Interviewer: The target is a YdhG-like domain-containing protein from Listeria: MLNEIKTETVKAKFLSYSKEEQIKLLELRRILFHIAHLINPSEPLIESLKWGQPSYAMKGGTPVRLDSFGEKQVALFVHCQTHLIDHFRTIFGGELVFSGNRAIVFDVNAPLPEAAIQLCAEAAFTYHKKK

The starting design is a 79-residue minibinder: HMTMYEKFDLYGYRFLEKFGAKYPKKYEQRDKLIDKLDKTEAVGKSGDFDEAKFKKLYSEFKSLAKKYDPEIAEELKEL

In silico complex, binder last:
């Protein structure tokens, strides 16, 4: 929910989206906080605004960002230098839709594939912890 | 007095704000601009700050910005 967003600049950004974009982006936000808690309940997921995008990071990972992406579309972004998108495209190309080097794209009218999103976010949030 | 990184951060943000306002539907172009800014930021936040590489990446961002809108891009200052 919007009232759970403690960073005022991020809350303002969420309020700027269309209603249907906002609903879908808040769903994505919930999934990010959920998987971050499962990774390490003692490590906070840091929410901020970067380049006008809500940005989410935890210690040992790379940032994940959320934003609108098109007509009735939103996206989850990973850092392009990680090459995670190429890896995700190989694994989830039949389930997730990708754009460029960093975006996973979602239709605001379709249900989110939560399990696939959790795996992608987990990879980003643990990127520097890999063995 | 602003550091080089603080100037970069401000100038990148201002450009994206103006570009986004003028071109609300050019999502892929905005994403490519952000990609360049993120690469530049990573160098600027490095423990071994490489000023020459930082300036080079910022110059590449300016070139891409100029390609997309030279009028807005003229407002991008040197670091």

How does it sit?

Designer: All structures and binding effects here are computed, with no experimental test. The binder's first helix lays F8 and L16 against target W51, while D9 pairs with target K50. Its second helix meets that tryptophan with I34, L37 and D38, rests Y27 on target F69 and G70, and forms salt bridges to the target's K50, R65, D67 and R102.

Interviewer: How does the binder mutation I34R fare?

Designer: It ranks lower than the start. Isoleucine lies against target W51 and Q53, and the arginine candidate has no reliable pose. A positive charge probably suits this spot less than a compact hydrocarbon does.

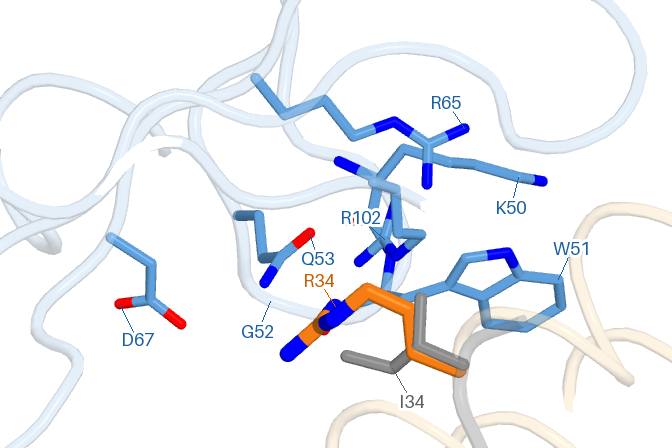
I34R is overlaid on the earlier pose near target W51 and Q53, with the old side chain gray, the new one orange and target residues blue. Each close-up shows one of several predicted models, with close polar atoms joined by dashes; the text counts only contacts that most of the models share.

Interviewer: What about I34M+L37F?

Designer: That candidate also ranks lower. Both positions stay hydrophobic, so their shape against target W51 may matter, but the placement is uncertain and neither mutation can be blamed alone.

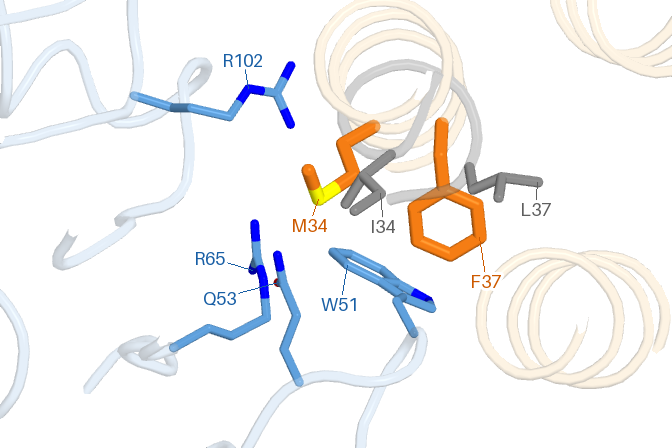
I34M+L37F is shown with target W51 and Q53.

Interviewer: And D38S?

Designer: It ranks lower. Aspartate hydrogen-bonds to target W51 and forms salt bridges with R65 and R102. The new pose is unresolved, but a short, neutral serine cannot supply that charge pairing.

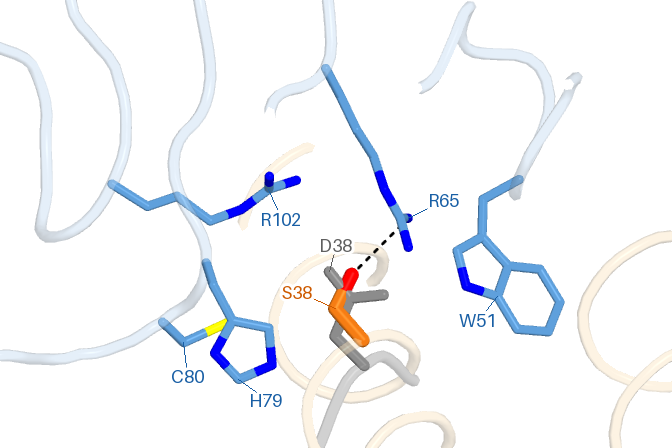
D38S appears beside target W51, R65 and R102.

Interviewer: What does L37K do?

Designer: The ranking falls far lower. Leucine offers target W51 a nonpolar surface, and placing a charge there is plausibly costly, though there is no dependable structure to confirm it.

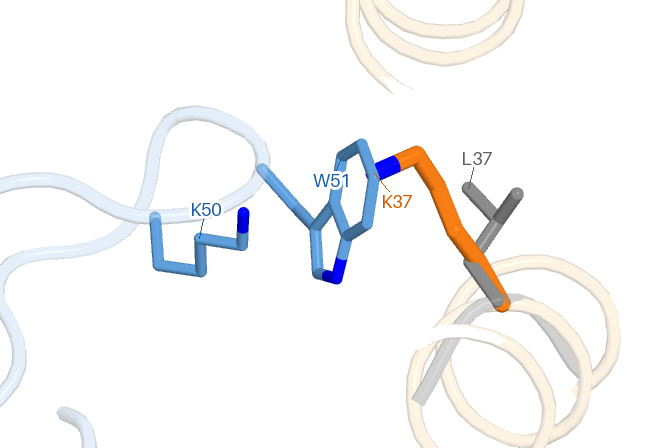
L37K is laid onto the earlier pose near target K50 and W51.

Interviewer: How about D38Q?

Designer: Lower than the start, with an uncertain pose. Glutamine can hydrogen-bond but, like serine, lacks a charge. Together they suggest that polarity alone is insufficient beside the target's arginines.

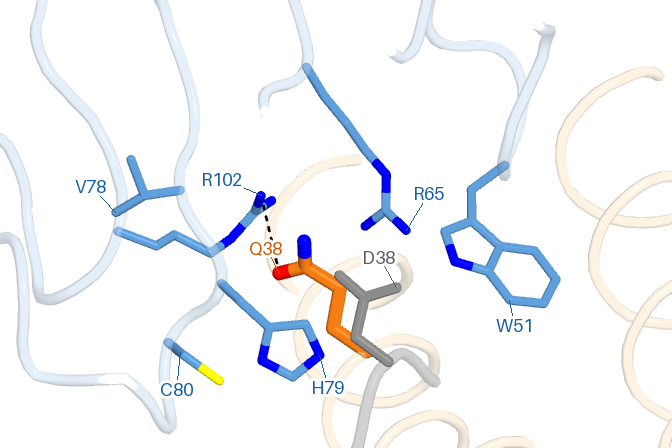
D38Q is shown with target W51, R65 and R102.

Interviewer: Where does G12Y land?

Designer: Far lower. This first-helix glycine only grazes target W51. The candidate cannot be placed reliably, but I infer that there is little room for a ring: a faint contact need not mean an empty pocket.

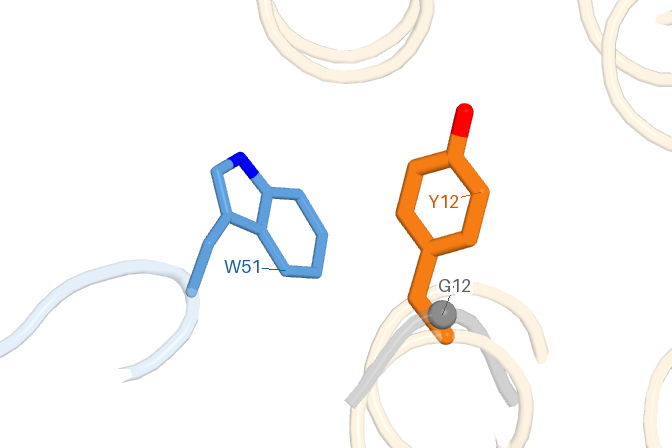
G12Y is overlaid on the earlier pose beside target W51.

Interviewer: What happens with L16M?

Designer: It ranks far higher and becomes the working design. Methionine rests on target W51 as leucine did, and its flexible, unbranched chain may fit the ring better. Elsewhere, binder Y27 gains contact with target S68 and binder D38 with target H79, while binder D35 leaves target C80. These shifts do not clearly explain so large a gain.

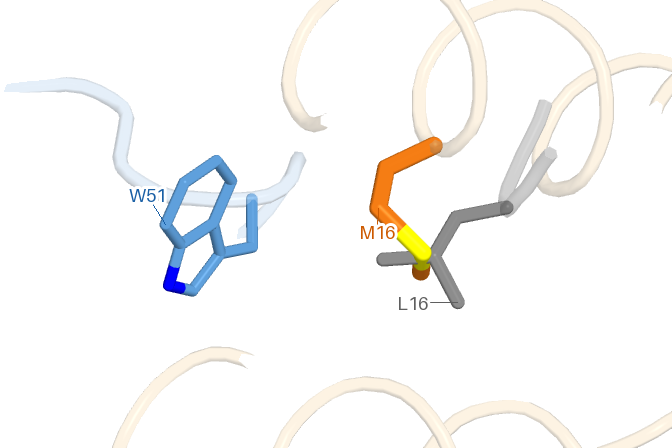
L16M appears beside target W51.

Interviewer: And Y27L?

Designer: This ranks lower than the working design. The second-helix tyrosine spans target S68, F69 and G70, whereas leucine reaches only F69. A broad aromatic side chain seems to cover that strand better.

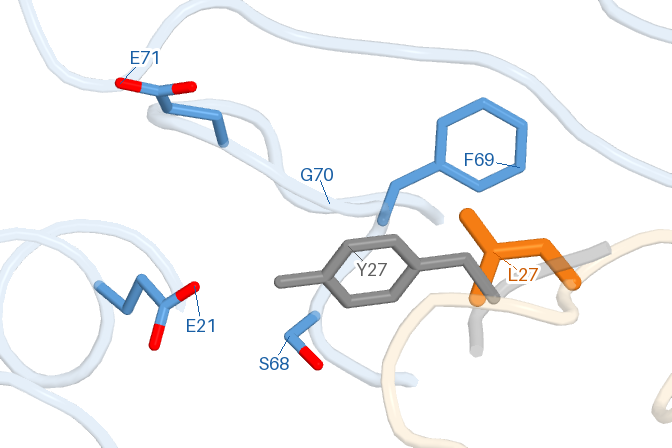
Y27L is shown with target S68, F69 and G70.

Interviewer: How does L37V compare?

Designer: It comes out far lower, without a trustworthy pose. Valine is shorter than leucine and branches next to the backbone, which could compromise both the fit against target W51 and the binder's helix.

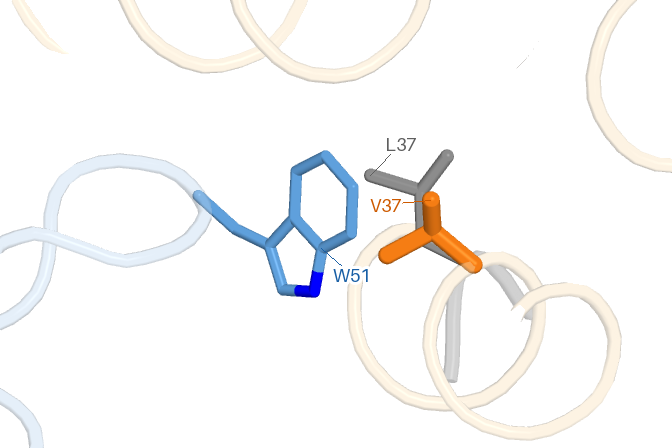
L37V is drawn beside target W51.

Interviewer: What about L37A?

Designer: Lower, so leucine stays. Alanine still touches target W51, while binder K25 gains a salt bridge to target E71 and binder Y27 trades its contact with target S68 for a hydrogen bond to the G70 backbone. Alanine costs less than valine, so size alone cannot be the explanation. Its preference for helices may help.

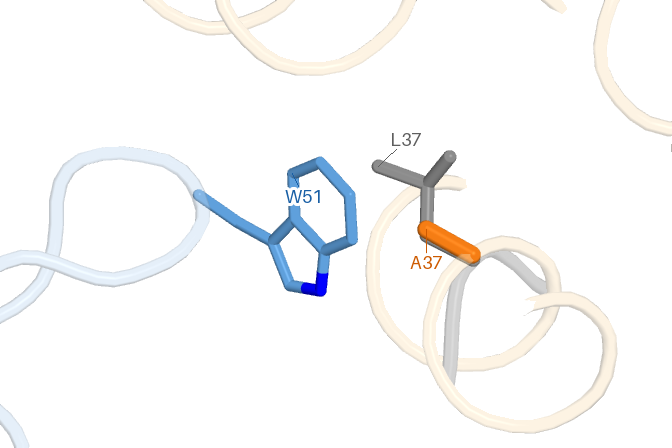
L37A is shown with target W51.

Interviewer: What does Y13N do?

Designer: The candidate ranks far higher, and the mutation joins L16M in the working design. Tyrosine, on the first helix, hardly meets target W51. Asparagine nestles against it and hydrogen-bonds to its backbone, so the small amide plausibly helps fix the helix in place. Binder E17 also gains contact with target L49, and binder E41 with W51, while binder D38 and K39 lose their respective contacts with target H79 and C80.

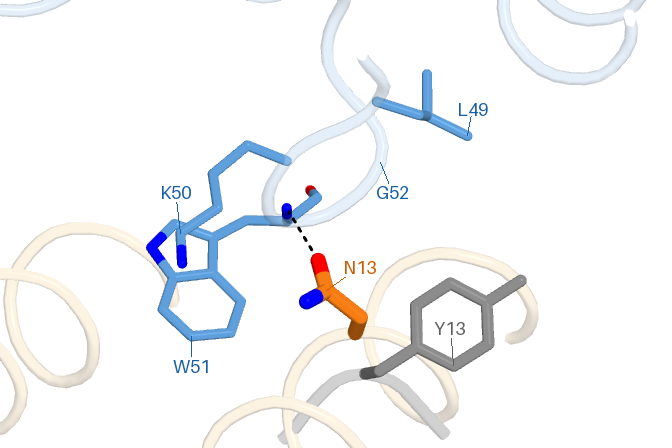
Y13N appears with target L49, K50, W51 and G52.

Interviewer: And N13L+E41V?

Designer: That pair ranks far lower, and its pose is uncertain. Leucine's side chain cannot make asparagine's hydrogen bond, and valine, on the second helix, cannot replace glutamate's salt bridge to target K50. Either mutation, or both, could be responsible.

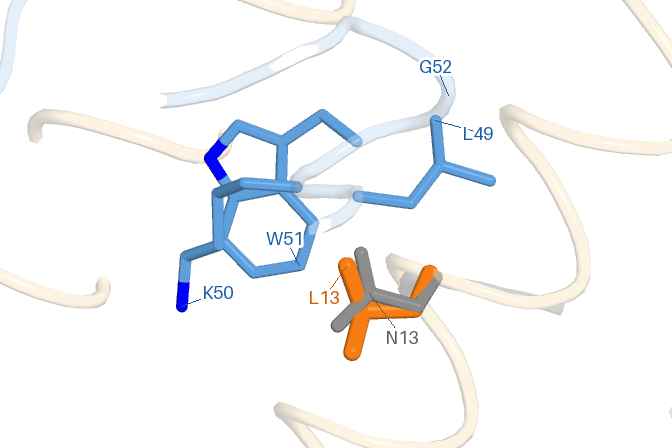
N13L is laid onto the earlier pose near target K50 and W51.

Interviewer: How does G12L+D38F fare?

Designer: Far lower as well, with no reliable placement. It adds bulk at the glycine and removes the aspartate that bonds to target W51 and R65. Both changes echo earlier losses, but their shares cannot be separated.

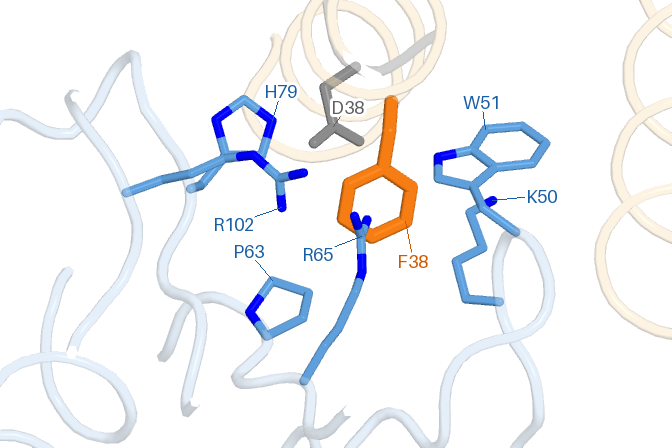
D38F is overlaid on the earlier pose near target W51, R65 and R102.

Interviewer: What happens with E17V+E41M?

Designer: It ranks higher, and both mutations enter the working design. Methionine keeps position 41 against target W51 while giving up the salt bridge to K50. Valine at 17 only brushes target L49 and G52, where glutamate leaned on L49. Binder R30 settles against target D67 but loses its hydrogen bond to S68, and binder D31 loses its pairing with target R102. More nonpolar surroundings for the tryptophan may outweigh those losses, although neither mutation appears alone.

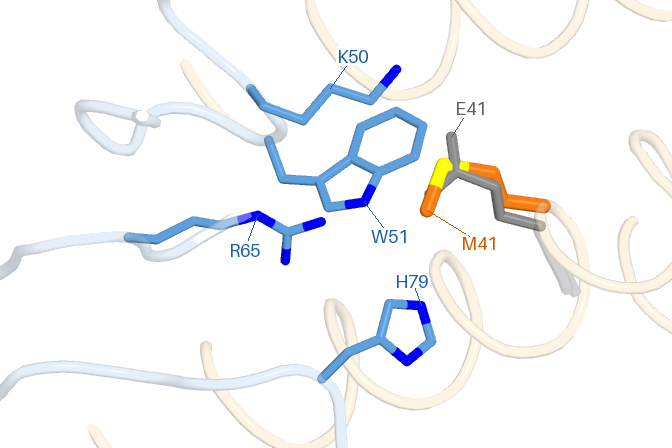
E41M is shown with target K50, W51 and R65.

Interviewer: How does L37A compare on this background?

Designer: Again it ranks lower. Alanine retains contact with target W51, and binder D31 and I34 pick up contacts with target R102. Those apparently do not compensate for losing leucine's larger surface.

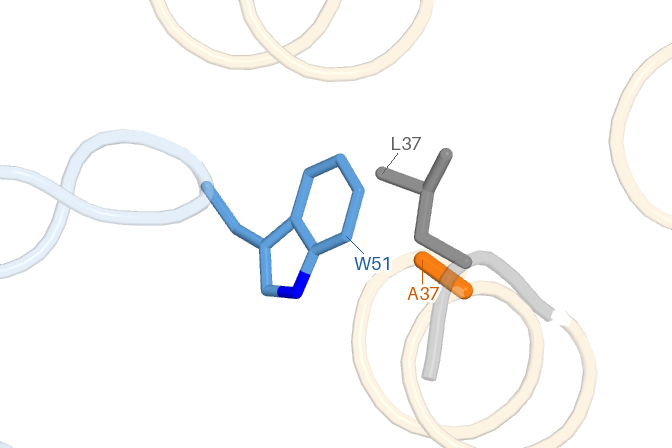
L37A appears beside target W51.

Interviewer: And L37E?

Designer: The result is a far lower ranking. Glutamate still touches target W51 and gains a salt bridge to R65, but binder D38 loses its bonds to both. Binder D9 also swaps its salt bridge with target K50 for a hydrogen bond to W51. The new charge seems to disrupt an existing network, so an added salt bridge need not be a net gain.

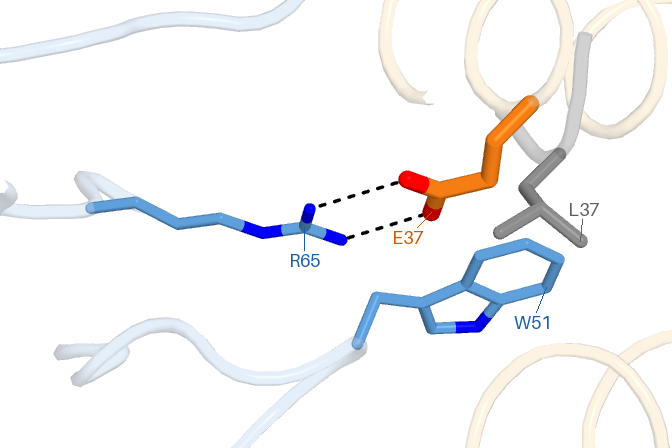
L37E is drawn with target W51 and R65.

Interviewer: Which design ranks highest overall?

Designer: The one carrying Y13N+L16M+E17V+E41M: HMTMYEKFDLYGNRFMVKFGAKYPKKYEQRDKLIDKLDKTMAVGKSGDFDEAKFKKLYSEFKSLAKKYDPEIAEELKEL

It ranks far higher than the start, and its interface is predicted with confidence.

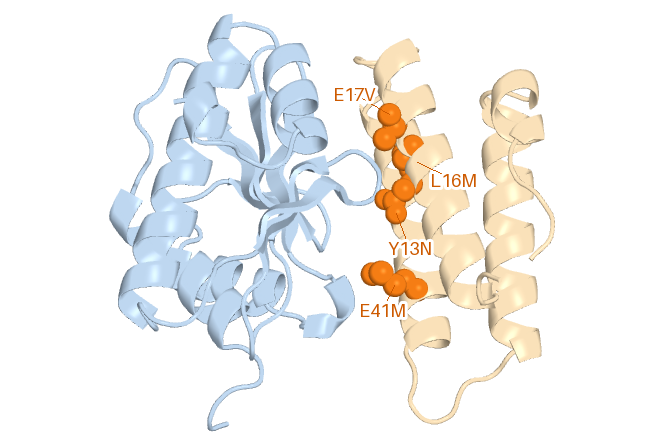
The whole final complex shows the target in pale blue and the binder in pale orange, with Y13N+L16M+E17V+E41M as orange spheres.

Interviewer: What does this target want from a binder?

Designer: The predictions favor surrounding target W51 with nonpolar side chains: binder F8, M16, I34, L37 and M41, though support for M41 comes only together with V17. They also favor a small amide at binder position 13 to reach the tryptophan's backbone, and aspartate at 38 to link target W51, R65 and R102. Around that center, binder Y27 covers target S68 through G70, binder D9 pairs with target K50, and binder R30 pairs with target D67. The final model also shows R30 hydrogen-bonded to the target's S68 backbone.

For predicted binding, avoid bulk at binder position 12, arginine at 34, neutral replacements at 38, leucine in place of the ring at 27, and charged or smaller substitutes for the leucine at 37.